The starting design is a 65-residue minibinder whose two helices lie against a largely helical site on a MobA/MobL family protein from Aurantimonadaceae.

Target: MSSDLRSELGKTFDLAIRRHEAKVLKTSHDWKTLQDIEERHNRAREAADQGYRQEYGTRVEQARLDILAEKTSRTFDIRPPFGTDNFRKDAIDREAHRRVQADHDATIAGINEREVRAIETLLSEATERRALDGAARKEFGRATDRRSGRDRRINPSFD

Starting binder: MSKKELMLEEMKSLKEFYEEKAKIFDEMILNSDDKDVIKFLKDAAELFKEKYEQGLNRIKKRYSQ

Predicted structure:
């Protein structure tokens, strides 16, 4: 059973849920912070996609070399008289492509996971700010009432 | 367990996970009256489906030998 594929799919889901939860935030500061988080991670995904496309052939060649090194670590001469170079090349090529594609998918899943963590921090900070704003309103109201009844706004949220 | 049976079991496990989460998108869309949120949720559900389909294809490739 492949837990890596379920984990990657789960990170895509978690990102969507956290972005949705963050869209109910009402202050302009929280909304700008969410946009900044999304823009940073969109740029990271775009850069990863661009690097993947531009470097694909180079990454496959490096993966082929890595696979060959793994296979030759037990022997120093890899020219067997009975093997077919085409069959071994085909198998090595398929595995090299698979590794490069899987590495890219893992990179994207990692970026998604980092965005989830950033949004979770935003949501936690927004909750804390609401609590602090509530306490500050009570303190401001009490202080204003004791000093002067009419020379300060008691209800600053009135529009 | 044969290679084919292992492949089908992995695909079934991924499918069950996908279907469970896909229902959550549907419920959120039905419970929203904000056009921008609905569009976001529909786009997110489509991306989620695409990632699920990619996962199925990777399972098939893994067992194609």
């Amino acid at each position: 059973m492949s837990s890596d594929l379920r984990s990657e799919l789960g990170k895509t889901f978690d990102l969507a849920i956290r972005r949705h939860e963050a869209k109910v935030l009402k202050t302009s500061h929280d909304w700008k912070t969410l946009q900044d988080i999304e823009e940073r991670h969109n740029r990271a995904r775009e850069a990863a996609d661009q690097g993947y496309r531009q470097e694909y052939g180079t990454r496959v060649e490096q993966a082929r070399l890595d696979i060959l090194a793994e296979k030759t670590s037990r022997t120093f001469d890899i020219r067997p008289p009975f093997g077919t170079d085409n069959f071994r090349k085909d198998a090595i090529d398929r595995e090299a492509h698979r590794r490069v594609q899987a590495d890219h998918d893992a990179t994207i899943a990692g970026i998604n996971e980092r965005e989830v963590r950033a949004i979770e921090t935003l949501l936690s900070e927004a909750t804390e700010r609401r609590a602090l704003d509530g306490a500050a309103r009570k303190e401001f109201g009490r202080a204003t009432d004791r000093r002067s009844g009419r020379d300060r706004r008691i209800n600053p949220s009135f529009d | 367990m044969s290679k084919k049976e292992l492949m089908l079991e992995e695909m079934k496990s991924l499918k069950e996970f996908y279907e469970e989460k896909a229902k959550i998108f549907d419920e959120m869309i039905l419970n929203s009256d904000d056009k921008d949120v609905i569009k976001f949720l529909k786009d997110a559900a489509e991306l989620f489906k695409e990632k699920y389909e990619q996962g199925l294809n990777r399972i098939k490739k893994r067992y194609s030998q």

Binder L14, F17, F25 and F48 cover a patch around target L5, L9 and F13. Binder M28, F40 and L41 meet target H20, while binder R58 and R62 pair with target acids. Every structure, and every gain, loss or tie, is computed rather than measured. Each step mutates the binder in its best form so far, called the parent.

## Step 1

Does R58G compromise binding?

Prediction: Yes, binding weakens, and the parent stays. In helix 2, R58 lies against target L5 and forms salt bridges with target E8 and D105. The variant cannot be placed confidently, plausibly because glycine removes those pairings and loosens the helix.

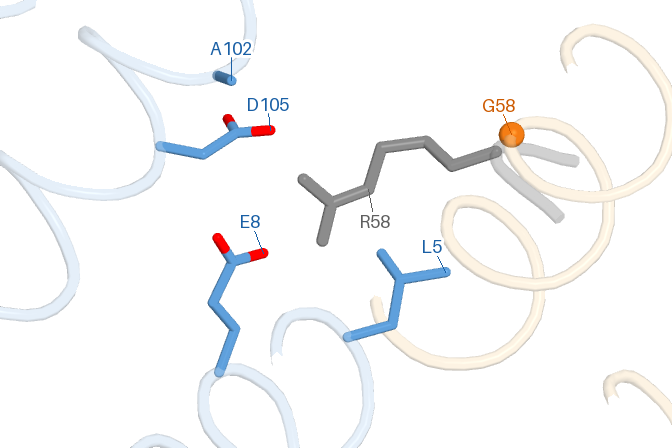
R58G near target L5, E8, A102 and D105, with the old side chain gray, the new one orange and target residues blue. Dashes in these pictures mark polar contacts in a single prediction; the description keeps to bonds found in a majority of the models.

## Step 2

Does K61F enhance binding?

Prediction: Yes, greatly, and this variant becomes the parent. Near the end of helix 2, K61 only grazes target Q101, whereas F61 rests against target R94, H97 and R98. A neutral ring probably suits these basic neighbors better than another positive charge. Binder R58 gains contact with target Q101 but loses its bridge to E8.

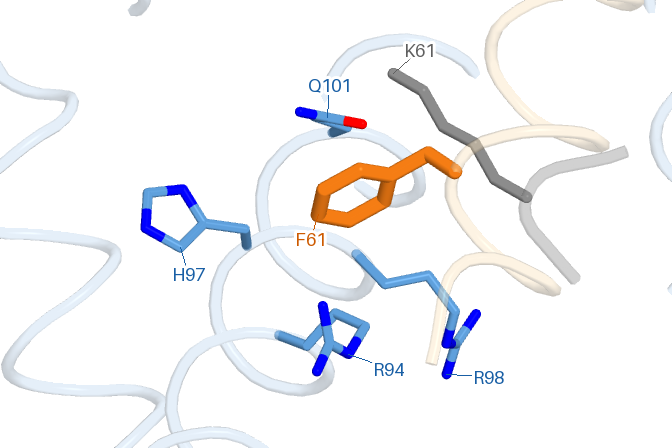
K61F with target R94, H97, R98 and Q101.

## Step 3

Is the K51F variant expected to bind more strongly?

Prediction: No, far more weakly, so it is dropped. K51, midway along helix 2, brushes target L9, T12 and I108. A ring might seem to suit that mostly nonpolar setting, but no reliable pose emerges, and the contacts leave the loss unexplained.

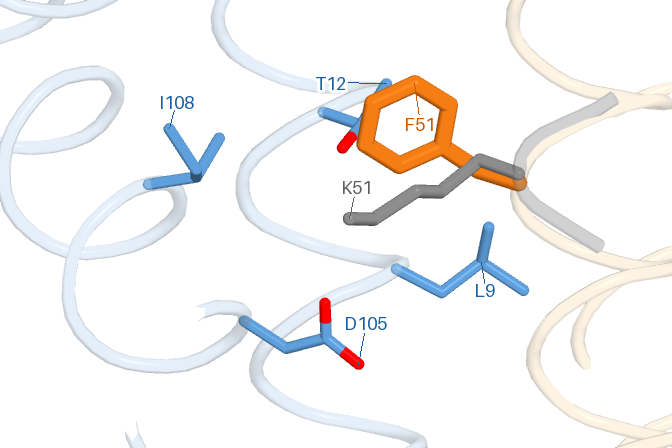
K51F with target L9, T12, D105 and I108.

## Step 4

Do E10Y, L41T, F48V and R58Q together compromise binding?

Prediction: Yes, severely; the parent stays. Binder E10 hydrogen-bonds to the backbone of target S2, L41 meets target H20, F48 covers target L9, T12 and F13, and R58 pairs with target D105. The variant's placement is uncertain. Reduced nonpolar bulk and the lost charges could all contribute.

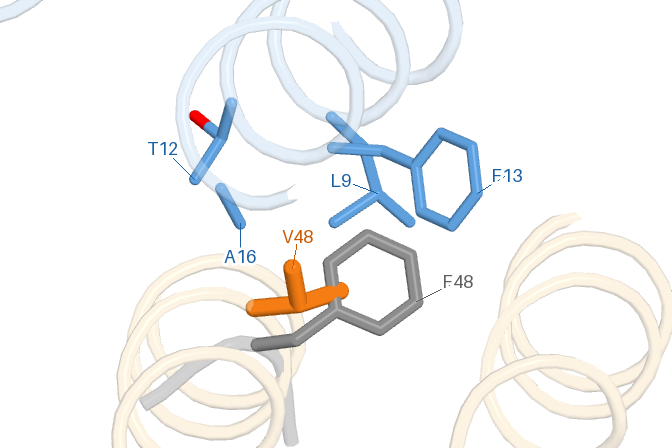
F48V with target L9, T12, F13 and A16.

## Step 5

Does combining L14I, F25L, R58K and I59V enhance binding?

Prediction: No, it sharply reduces binding and is discarded. Binder L14, R58 and I59 surround target L5, while F25 lies on target F13 and A16. Each swap is conservative, yet together they leave no dependable pose, suggesting that shape and reach matter as well as chemical class.

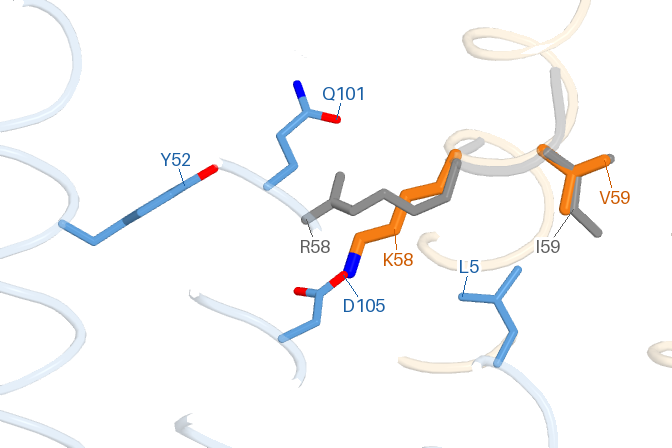
R58K and I59V, overlaid on the parent's pose, with target L5, Y52, Q101 and D105.

## Step 6

Is the variant with A22S, V37D, L47I and K51E expected to bind more strongly?

Prediction: No, much more weakly, and none is kept. Binder A22 and L47 have no stable target contact, V37 grazes target H20 and K23, and K51 brushes target L9, T12 and I108. Such light contacts do not explain why the variant lacks a trustworthy pose.

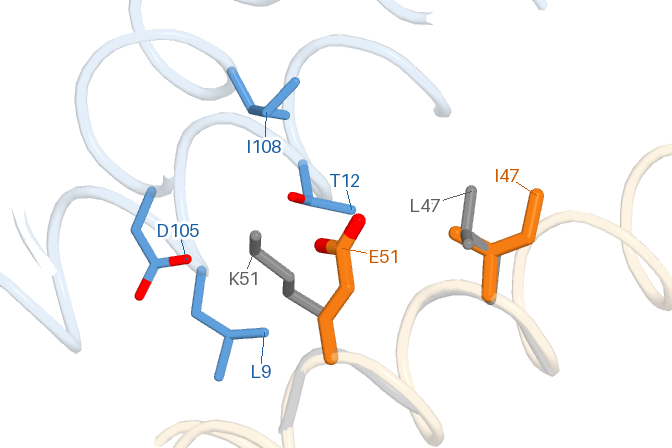
K51E and L47I, overlaid on the parent's pose, with target L9, T12, D105 and I108.

## Step 7

Do I24F, F40H, F48W and F61D compromise binding?

Prediction: Yes, heavily; the parent stands. Binder I24 and F48 share target F13, and F40 spans target R19, H20 and K23. The variant has no clear placement. Larger rings may crowd F13, and F61D removes the ring that helped in step 2, but neither effect is isolated.

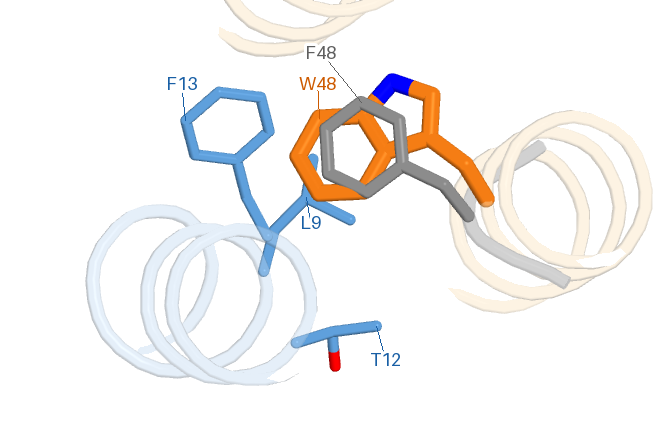
F48W, overlaid on the parent's pose, with target L9, T12 and F13.

## Step 8

Does E50K enhance binding?

Prediction: No, it reduces binding and is set aside. Neither side chain at this helix 2 position keeps a target contact, so the effect appears indirect. Binder R58 regains its bridge to target E8 but leaves Q101, and binder F61 slips off target H97.

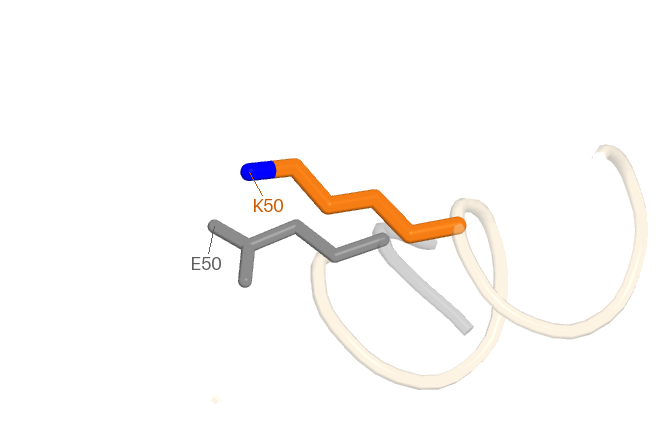
E50K, with no target residue close enough to draw.

## Step 9

Is the variant with I24V, V37D, D43E and K51F expected to bind more strongly?

Prediction: Yes, and all four mutations enter the parent. The pose shifts. Binder V24 keeps target F13, D37 settles against target H20 and forms a salt bridge with K23, and E43 just reaches target W31. Binder F51 now rests on target T12 and R45.

Binder F40 trades target K23 for W31, L47 reaches target E38, and E50 hydrogen-bonds to target N42, while binder L14 loses target L9 and F48 loses T12. K51F and V37D both appeared in losing variants, so their value probably depends on the accompanying mutations and the new pose.

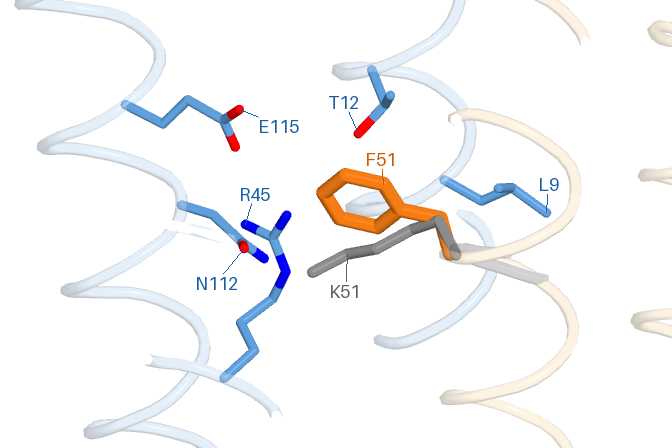
K51F, with the old binder overlaid on the new pose, beside target L9, T12, R45, N112 and E115.

## Step 10

Do S13E, F17Y, F40Y and G55L compromise binding?

Prediction: Yes, substantially; the parent stays. Binder position 13 remains peripheral, Y17 keeps target R6, L9 and G10, and L55 gains target L9. Binder Y40, however, gives up target R19 and W31 for K23. Contact with target E38 and hydrogen bonds to N42 also vanish, which may outweigh the added packing.

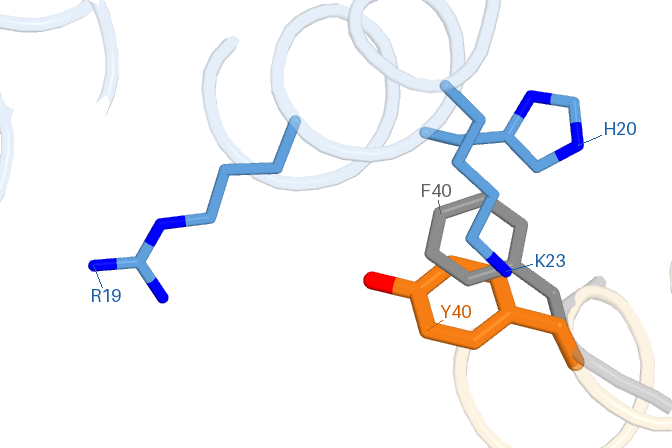
F40Y, with the old binder overlaid on the new pose, beside target R19, H20 and K23.

## Step 11

Does combining K21R, F40Q, L41N and Q65R enhance binding?

Prediction: No, binding falls steeply, and the set is dropped. The binder moves: position 21 leaves target F13, 40 and 41 leave target H20, and 65 leaves target Y56. Binder D37 loses its bridge to target K23. Polar amides at 40 and 41 plausibly remove a nonpolar anchor.

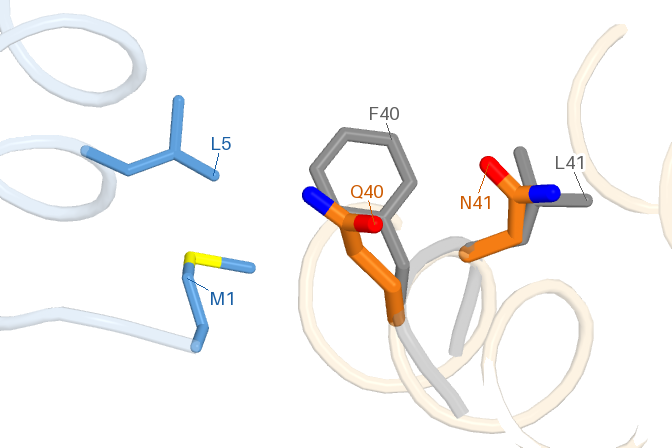
F40Q and L41N, with the old binder overlaid on the new pose, beside target M1 and L5.

## Step 12

Is the variant with L14D, A44S, L47I and E50K expected to bind more strongly?

Prediction: Yes, and it becomes the parent. Binder D14 keeps target L5 but loses R6, and I47 holds target E38. Where A44 made only glancing contact, the hydroxyl-bearing S44 hydrogen-bonds to target R19. Binder K50 gives up the hydrogen bond to target N42, and F51 trades target T12 for E8 and L9. The new bond and repacking may explain the gain, though no mutation can take sole credit.

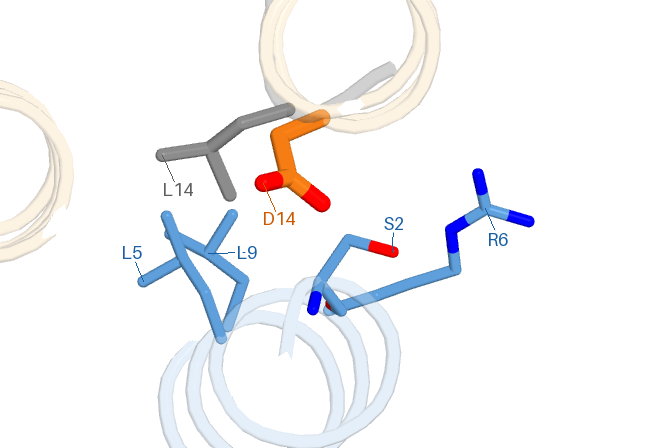
L14D with target S2, L5, R6 and L9.

## Step 13

Does E43N compromise binding?

Prediction: No, binding is about the same, and the parent is retained. Binder E43 now lies against target W31, whereas the shorter, neutral N43 only skims target E38. Neither that contact nor the charge seems essential.

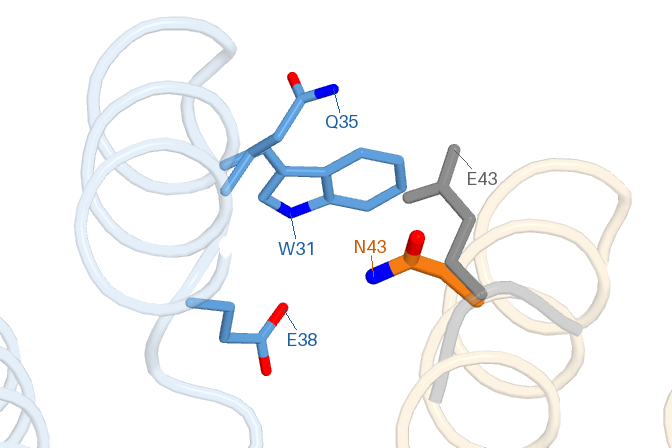
E43N with target W31, Q35 and E38.

## Step 14

Does F61Y enhance binding?

Prediction: No, it greatly reduces binding and is rejected. In the current pose, binder F61 nestles against target Y52, R53 and Y56, while Y61 holds no lasting contact. The added hydroxyl may be hard to accommodate, so being aromatic is evidently not enough.

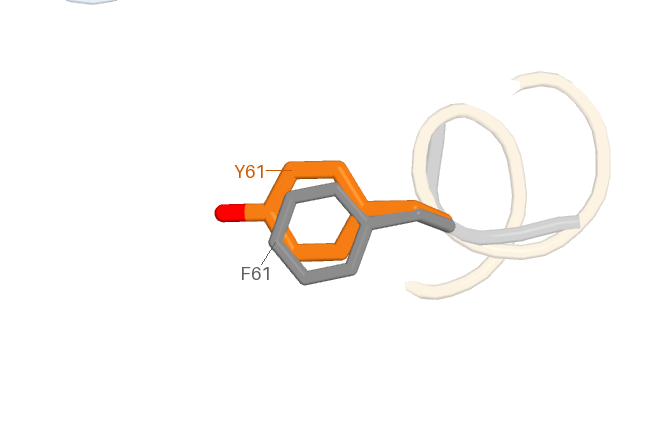
F61Y, with the old binder overlaid on the new pose and no target residue close enough to draw.

## Step 15

Is the variant with I47G, F51Y, Y52T and R58Y expected to bind more strongly?

Prediction: No, far more weakly; the parent stays. Binder I47 meets target E38, F51 sits among target E8, L9, R45 and N112, and binder Y52 covers target L9. Binder R58 now pairs with target D49. No convincing pose remains, perhaps because helix 2 loses bulk, rigidity and a charge together.

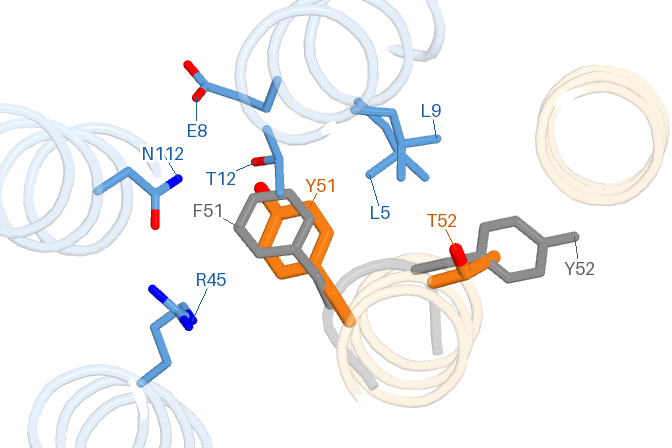
F51Y and Y52T, overlaid on the parent's pose, with target L5, E8, L9, T12, R45 and N112.

## Step 16

Do D14I, D37K, K50R and L56A compromise binding?

Prediction: Yes, binding declines, and none is adopted. Binder I14 still meets target L5, and positions 50 and 56 remain marginal. Binder K37 loses the packing and hydrogen bond that D37 makes with target H20, although S44 gains a bond there. A positive charge near target R19 and K23 is a plausible liability.

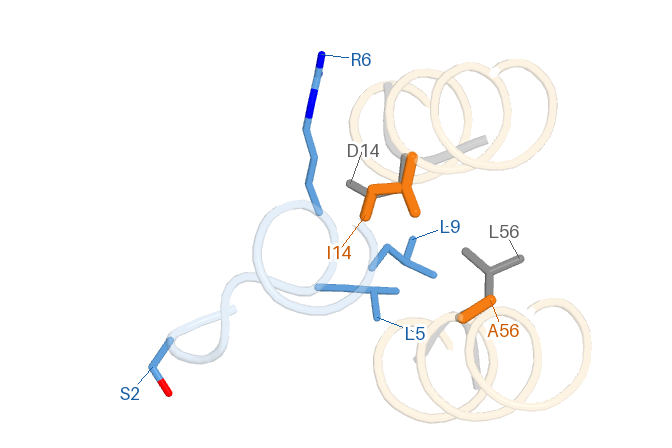
D14I and L56A with target S2, L5, R6 and L9.

## Step 17

Does L41A enhance binding?

Prediction: No, it reduces binding drastically, so L41 stays. Leucine reaches target H20, and alanine falls short. Binder D37 also loses its hydrogen bond to H20, and F51 leaves target L9, suggesting that L41 steadies helix 2 beyond its own contact.

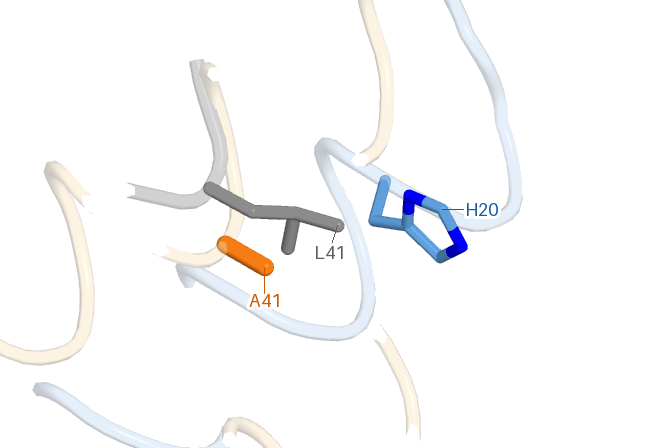
L41A with target H20.

## Step 18

Is the variant with E10Q, K21E, L41E and F48L expected to bind more strongly?

Prediction: No, much more weakly; the parent stands. Binder E10 touches target S2, K21 and F48 flank target F13, and L41 meets target H20. The variant cannot be positioned reliably. Losing L41 fits step 17, though the other mutations may contribute.

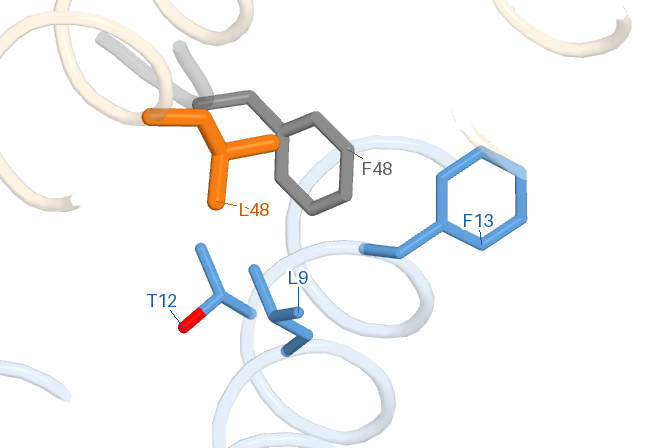
F48L, overlaid on the parent's pose, with target L9, T12 and F13.

## What the target wants

The best design comes from step 12 and carries L14D, I24V, V37D, D43E, A44S, L47I, E50K, K51F and K61F. It is predicted to bind far better than the start, with a confidently modelled interface.

Final binder: MSKKELMLEEMKSDKEFYEEKAKVFDEMILNSDDKDDIKFLKESAEIFKKFYEQGLNRIKFRYSQ

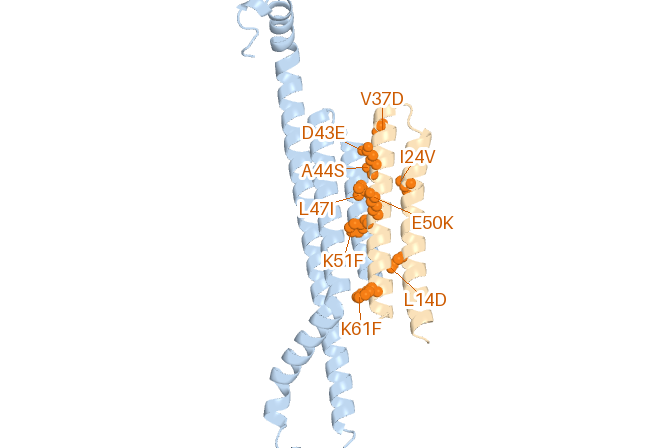
The final complex, with the target pale blue, the binder pale orange and side chains that differ from the start as orange spheres.

The predictions favor nonpolar cover over target L9 and F13, supplied by binder F17, V24, F25, F48, F51 and Y52, with F40 on target W31. Single mutations give the clearest support to leucine at binder 41, against target H20, and phenylalanine at 61, against target Y52, R53 and Y56. Arginine at 58, finally paired with target D49, beats glycine in the starting pose.

Around this core, the favored design hydrogen-bonds binder S13 to target R6, D37 to H20, S44 to R19, and Q54 to N42 and R45, though none is tested alone. Binder 43 tolerates asparagine.

The predictions argue against shrinking L41, adding a hydroxyl to F61 or stripping R58. Less directly, they disfavor replacing F40 or F48 and making position 37 positive. K51F and E50K each lose alone yet belong to winning combinations, so a mutation is best judged in the design and pose it will occupy.